# A minibinder against the Holliday junction resolvase RecU

The binder covers a largely helical surface of RecU from Thermoanaerobacteraceae, where polar and aliphatic side chains lie beside a tryptophan and neighboring strand and loop residues. It is a 93-residue minibinder that meets this surface with helices 1 and 4. All structures and effects on binding described here are computed rather than measured.

Target sequence: MQKGGALEELVENLAVQLRLSGQGILLKQNVLWVNHGGRVFPKKGAPVDFLGVIKGIPIAIECKETASDRIQFTESHFSEKEKAFLSDFEKAGGRAFLIFAFWKHNSIYIIPYRKFIQYDKKTITNETARKLGKKVGMGTMEFVKIVVGQ

Starting binder sequence: SDDDDDEEARERAERRVLVLVLTLKQIFPGLSEDDSEELLSEVQRRVRERGIRLSREIRREVVEVGRRILRRKGVDDPEAILAKFRKMVGTVQ

Predicted structure:
């Protein structure tokens, strides 16, 4: 059983629906179990939450959620290694997105990483996320339109 | 305080309602925004007023209200949609 937040559960459900409809694949990246010396231990495959291909386009997704007013981006929450990966991912021709959930506001936003990188504060509020991205209900058709669209 | 703990538990339950409603939309895209808002509002109201905290009970309320909305909308097989929903969000999943 994977331990994740409610937002990751919604993205995992979305991944199931994308595969069933033939529109794409999203794979959660948080745990790879490896056998080394007869012991099993976890190894993270990439410094993002999800990787996949949707309608032929490589997609990377990082998820953040909060029960409070702000999502935090201190080094412990969003490292330089993660930022470098997302930047390299886009240089290679993929598209990177952040998905932010603000439970106090019943809201979820998809924000292109390219827009987010211009934001230089260590926290983000619901209102700022609304300005930077698009409010979503996490439906399959809506999601594909956003990440595939130009 | 006891009031803060009660409020946190209520907020957690209402967040669970939102997740379940959005999951139902993922399974049945024909659920309109108005119907989704009705489902969310009614179940969150029940959670607040009846003090519902258990995930199983919250799911039961979403299924009950969802069934009424699906039947009102004229969906061919509401029970097939709800069966898929239950399977995806069941306590063993």
């Amino acid at each position: 059983m994977q331990k994740g937040g409610a937002l990751e559960e919604l993205v995992e459900n979305l991944a199931v629906q994308l595969r069933l409809s033939g529109q794409g694949i999203l794979l959660k990246q948080n745990v790879l179990w490896v056998n080394h010396g007869g012991r099993v231990f976890p190894k993270k495959g990439a410094p993002v939450d999800f990787l996949g291909v949707i309608k032929g386009i490589p997609i990377a997704i990082e998820c953040k959620e909060t029960a409070s007013d702000r999502i935090q981006f201190t080094e412990s929450h969003f490292s330089e290694k993660e930022k470098a990966f997302l930047s390299d991912f886009e240089k290679a021709g993929g598209r990177a997105f952040l998905i932010f959930a603000f439970w106090k506001h019943n809201s979820i936003y998809i924000i292109p990483y390219r827009k987010f990188i211009q934001y230089d504060k260590k926290t983000i509020t619901n209102e700022t996320a609304r300005k930077l991205g698009k409010k979503v209900g996490m439906g399959t058709m809506e999601f594909v339109k956003i990440v595939v669209g130009q | 305080s006891d009031d803060d703990d009660d409020e946190e538990a209520r907020e957690r339950a209402e967040r669970r309602v939102l997740v379940l409603v959005l999951t139902l939309k993922q399974i049945f895209p024909g659920l309109s925004e108005d119907d989704s808002e009705e489902l969310l509002s009614e179940v969150q109201r029940r959670v607040r007023e009846r003090g519902i905290r258990l995930s199983r009970e919250i799911r039961r309320e979403v299924v009950e209200v969802g069934r009424r909305i699906l039947r009102r909308k004229g969906v061919d097989d509401p029970e097939a949609i709800l069966a898929k929903f239950r399977k995806m969000v069941g306590t063993v999943q």

Mutations always refer to the binder. Each mutant is compared with the parent sequence, meaning the best design so far.

## The two contact helices

The first mutant combines L18F and M88V. L18, on helix 1, rests against target W103 and N106, and M88, on helix 4, against target N13 and V16. The pair is computed to be strongly favorable and becomes the parent sequence. Both positions keep their partners as the pose shifts, with F18 adding target I108 and V88 adding target Q17. A broader ring and a compact branched side chain may seat the helices better, though their contributions cannot be separated.

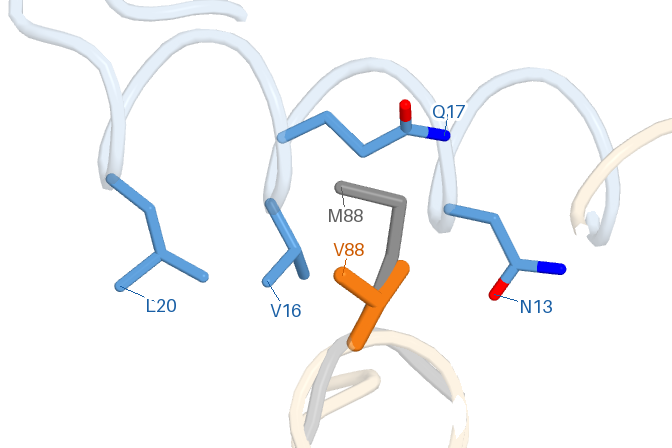
M88V near target N13, V16 and Q17, with the old binder laid onto the new pose (old side chain gray, new orange, target blue). Each close-up shows one of several predicted models, with close polar atoms joined by dashes; some don't hold up in repeat predictions, and the text doesn't count them.

Next come Q26D and K84R. Q26 touches target L14 and G139 and hydrogen-bonds to target Q17, while K84 has no steady partner. This mutant is computed to be favorable, and both mutations join the parent sequence. D26 keeps the bond to target Q17 and adds bonds to the side chain and backbone of target T140. R84 bonds to target Q17 and lies against target L20. This polar network plausibly outweighs the loss of F18's contact with target I108.

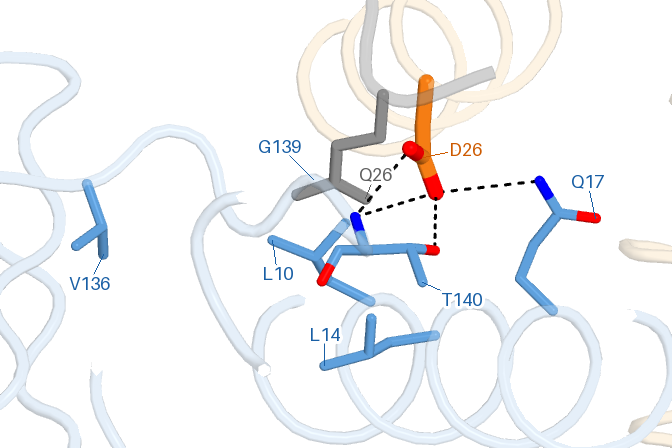
Q26D beside target L14, Q17, G139 and T140.

On helix 4, R86Q changes a residue with no steady target contact, and V88M replaces the valine against target N13, V16 and Q17. The result is computed to be strongly unfavorable. Q86 also finds no partner, M88 retains only target Q17, and binder T91 leaves target V16. The longer methionine probably fits poorly between the helices.

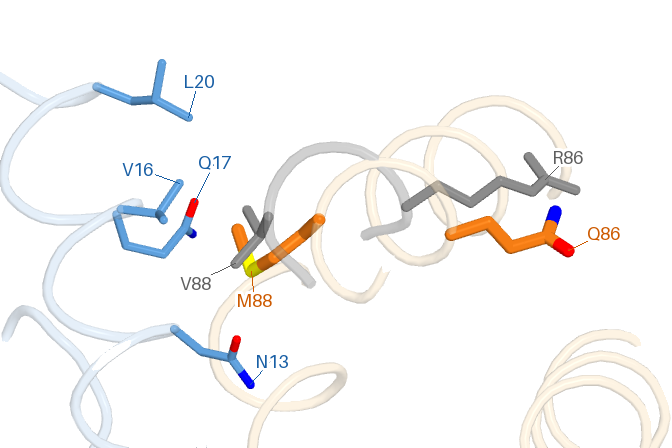
V88M and R86Q, with target N13, V16, Q17 and L20.

## Around target E9, L10 and Q17

R16E reverses a charge that forms a salt bridge with target E9, and I27V trims a residue that grazes target Q17. Together they are computed to be neutral, so the parent sequence stays. E16 sits near the like charge of target E9, which binder V19 now touches. The salt bridge appears to be worth little, unless other changes offset its loss.

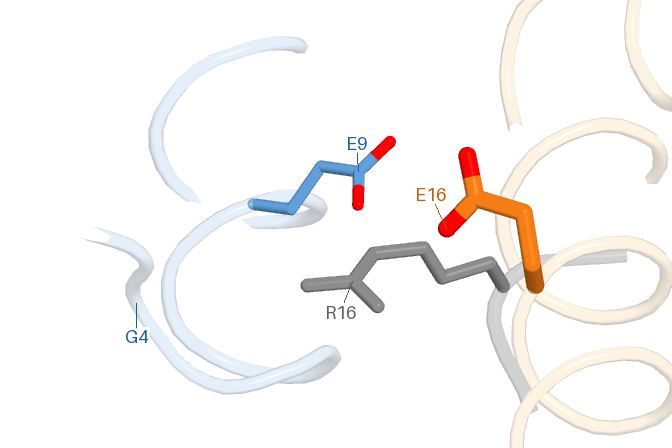
R16E near target G4 and E9.

L22V shortens the leucine on target L10, while R84L replaces the arginine that engages target Q17 and L20. The combination is computed to be unfavorable. V22 still meets target L10 and adds target M138, but L84 cannot donate a side-chain hydrogen bond and only brushes target L20. The lost arginine contacts are a likely cost.

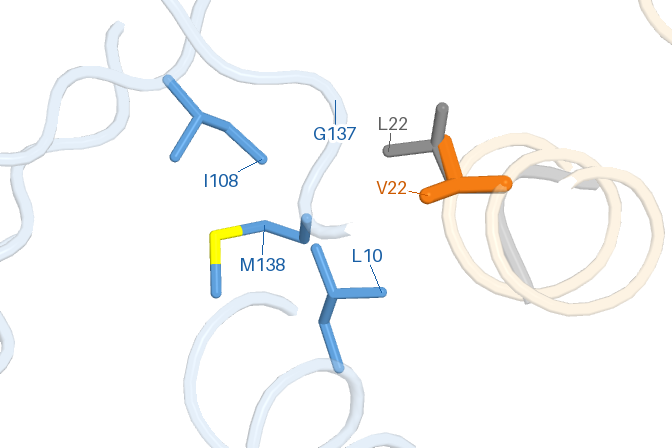
L22V among target L10, I108, G137 and M138.

R16Q and R84K exchange two arginines, the first paired with target E9 and the second with target Q17 and L20. Their joint effect is computed to be unfavorable. Q16 hardly reaches target E9, and K84 hardly reaches target Q17. Since position 16 tolerates charge reversal, suspicion falls on position 84, where positive charge alone seems insufficient.

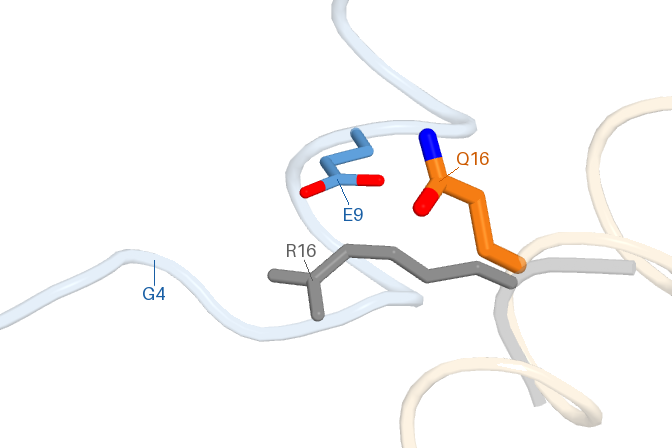
R16Q near target G4 and E9.

R16K alters the partner of target E9 again, alongside V92H at a valine touching target E12 and N13. The computed effect is neutral, and neither mutation is kept. K16 preserves the salt bridge, and H92 hydrogen-bonds to both of valine's former partners. The new bonds may only repay the cost of removing water from these polar groups.

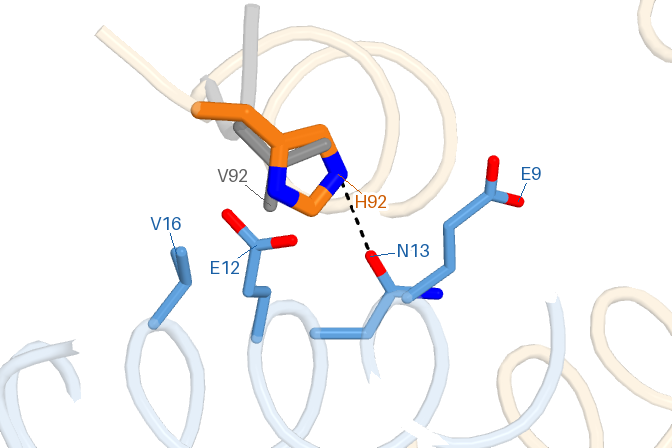
V92H beside target E9, E12, N13 and V16.

R15Y and L22K change the helix 1 residues lying on target W103 and L10, respectively. This pair is computed to be highly unfavorable. Y15 keeps target W103 and adds target A67, whereas K22 only skims target L10 and G137. Placing a charge at a hydrophobic contact is the likelier problem, although the tyrosine may contribute.

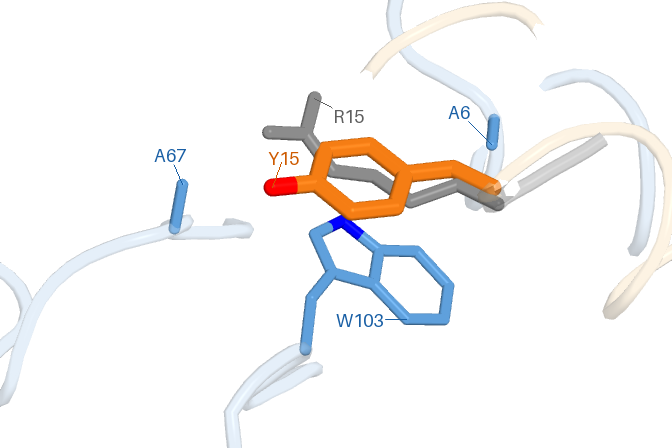
R15Y with target A6, A67 and W103.

## Along target E12, N13 and V16

R16H replaces the arginine bridging to target E9, and V88M the valine on target N13, V16 and Q17. The mutant is computed to be strongly unfavorable. No reliable bound arrangement emerges, so its contacts cannot be read. Both mutants that restore M88 fare badly, which suggests a preference for valine without isolating it.

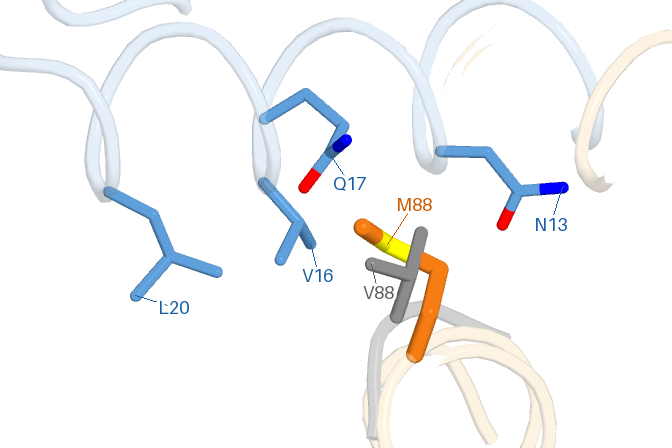
V88M with target N13, V16, Q17 and L20.

F18H changes the ring against target W103 and N106, while V92S changes the valine against target E12 and N13. The outcome is computed to be unfavorable. H18 hydrogen-bonds to target N106 but loses target W103, and S92 keeps its neighbors while bonding to target N13. The added bonds apparently do not make up for reduced nonpolar packing.

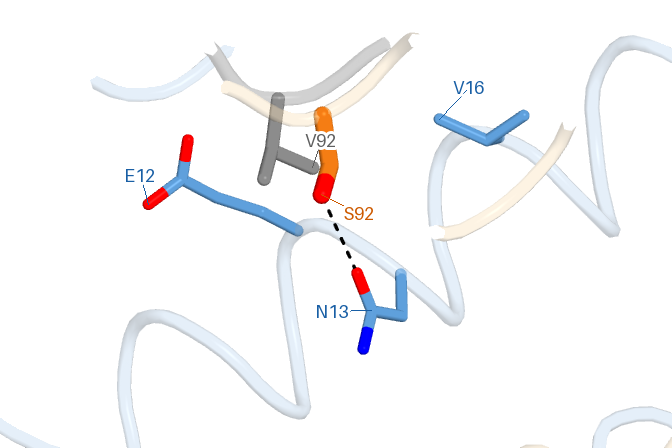
V92S beside target E12, N13 and V16.

R84T and V92E both fall on helix 4, where R84 meets target Q17 and L20 and V92 meets target E12 and N13. They are computed to be unfavorable. Neither new residue holds a steady contact, and binder T91 loses target V16. Threonine is probably too short, and glutamate may be repelled by target E12.

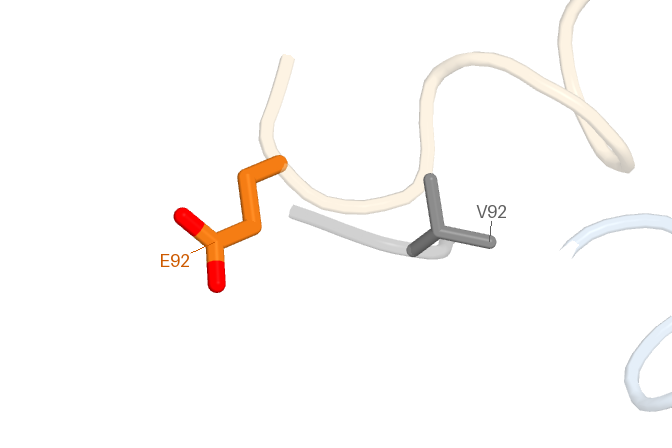
V92E, with the old binder laid onto the new pose and no target residue close enough to draw.

V19R puts a charge where valine touches target A6 and L10, and V92G removes the side chain facing target E12 and N13. This combination is computed to be very unfavorable. The binder cannot be placed with confidence, so contacts offer no explanation. Arginine may crowd a small nonpolar site, and glycine may loosen the helix.

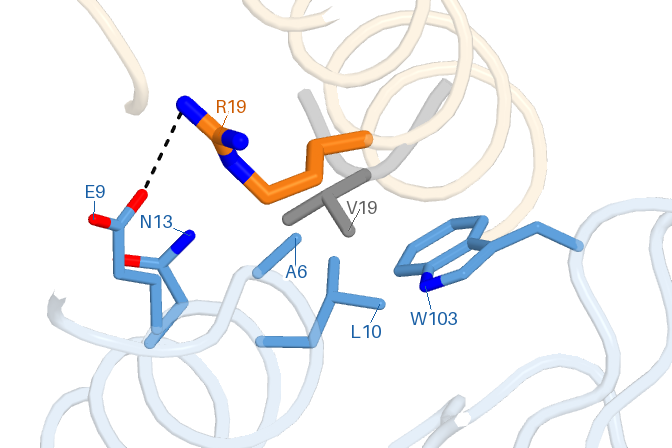
V19R with target A6, E9, L10, N13 and W103.

## The patch around target L10 and W103

F18Y adds a hydroxyl to the ring on target W103 and N106, and L22F enlarges the residue on target L10. The pair is computed to be strongly unfavorable. Both rings gain neighbors, including target I108 for Y18 and target L14 and T140 for F22. However, binder D26 loses its bond to target Q17, and binder T23 and V88 lose packing against target N13. The extra bulk may pry these contacts apart.

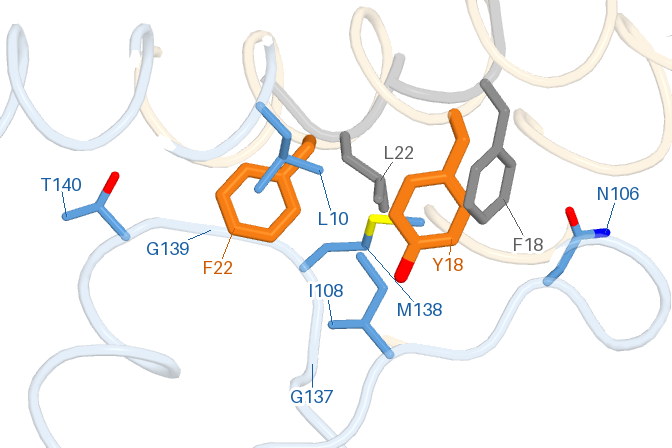
F18Y and L22F among target L10, N106, I108, M138 and T140.

F18Q removes the ring from target W103 and N106, while R84M removes the arginine from target Q17 and L20. A large unfavorable change is computed. Q18 holds only a hydrogen bond to target N106, and M84 just grazes target L20. Weakened contacts on both helices probably add up.

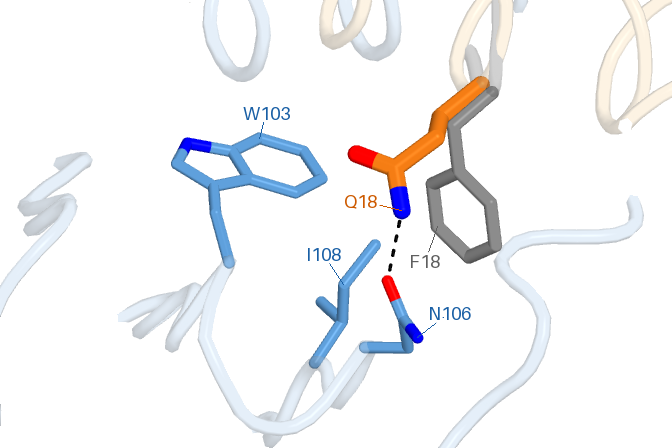
F18Q beside target W103, N106 and I108.

F18M offers target W103 and N106 a flexible chain in place of the ring, and T23S takes a methyl from the threonine that touches and hydrogen-bonds to target N13. These mutations are computed to be highly unfavorable. M18 keeps both partners, and S23 keeps the bond but loses the packing. Such modest differences hardly explain the size of the effect, though side-chain rigidity may matter.

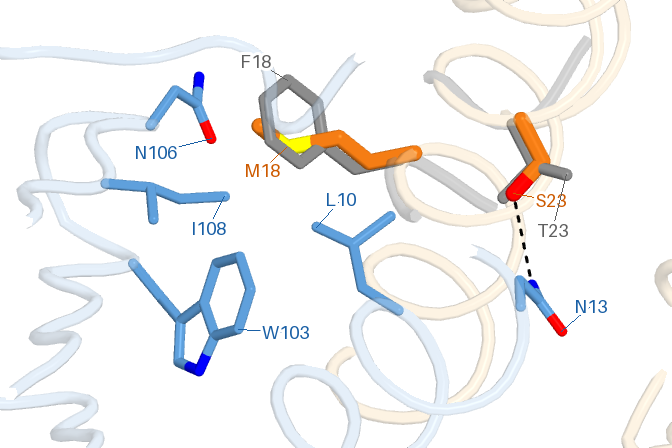
F18M and T23S with target L10, N13, W103 and N106.

L22F, at the contact with target L10, is now paired with D26Q, at the aspartate bonded to target Q17 and T140. The result is computed to be strongly unfavorable. The pose shifts, and F22 spreads onto target I108 and V136 through M138. Q26 keeps target Q17 and touches target M141 but loses target T140. Both the ring's bulk and the missing bonds could be responsible.

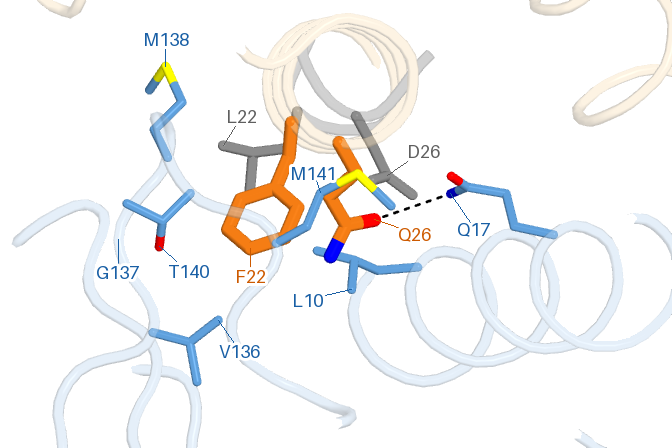
D26Q and L22F among target L10, Q17, M138, T140 and M141.

R15W and V19W introduce tryptophans where arginine lies on target W103 and valine on target A6 and L10. This mutant is computed to be very unfavorable. Its pose is too uncertain to assign contacts, but an indole plausibly exceeds the room available at position 19.

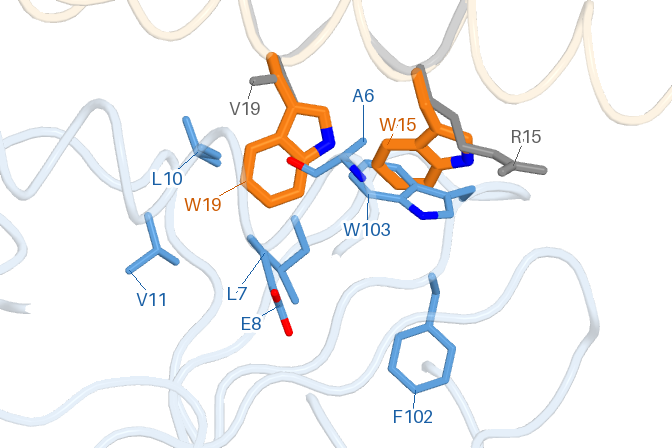
V19W and R15W near target A6, L10, F102 and W103, with the mutant laid onto the parent's pose.

## The whole interface

The best design carries L18F, Q26D, K84R and M88V. Relative to the start it is computed to be strongly favorable, and its interface is predicted with confidence.

Final binder sequence: SDDDDDEEARERAERRVFVLVLTLKDIFPGLSEDDSEELLSEVQRRVRERGIRLSREIRREVVEVGRRILRRKGVDDPEAILARFRKVVGTVQ

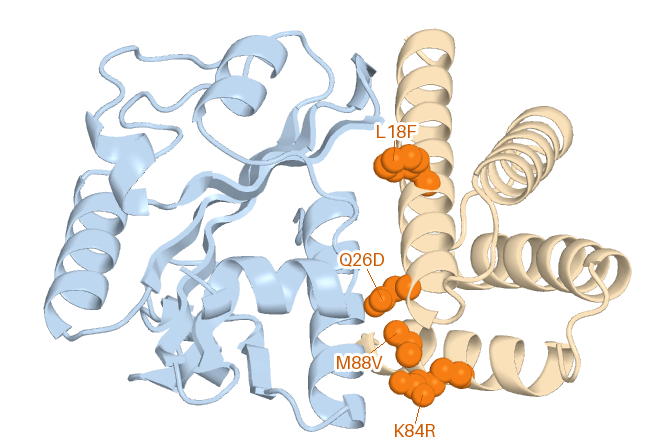
The final complex, with the target pale blue, the binder pale orange and side chains that differ from the start as orange spheres.

Because the mutations come in pairs, preferences at single positions are inferences. On helix 1, the predictions favor phenylalanine at 18 against target W103 and N106, and modest aliphatic side chains at 19 and 22 around target L10. They also favor threonine at 23 on target N13 and aspartate at 26 between target Q17 and T140. On helix 4, they favor arginine at 84, reaching target Q17 and L20, and a compact valine at 88 against target N13, V16 and Q17.

Binder position 16 appears tolerant despite its salt bridge, and position 92 accepts valine or histidine. The predictions argue against positive charges or large rings at 19 and 22, polar replacements at 18, shorter side chains at 84, methionine at 88 and an acid facing target E12. Extra contacts seem to bring no predicted benefit when they disturb those around target N13 and Q17.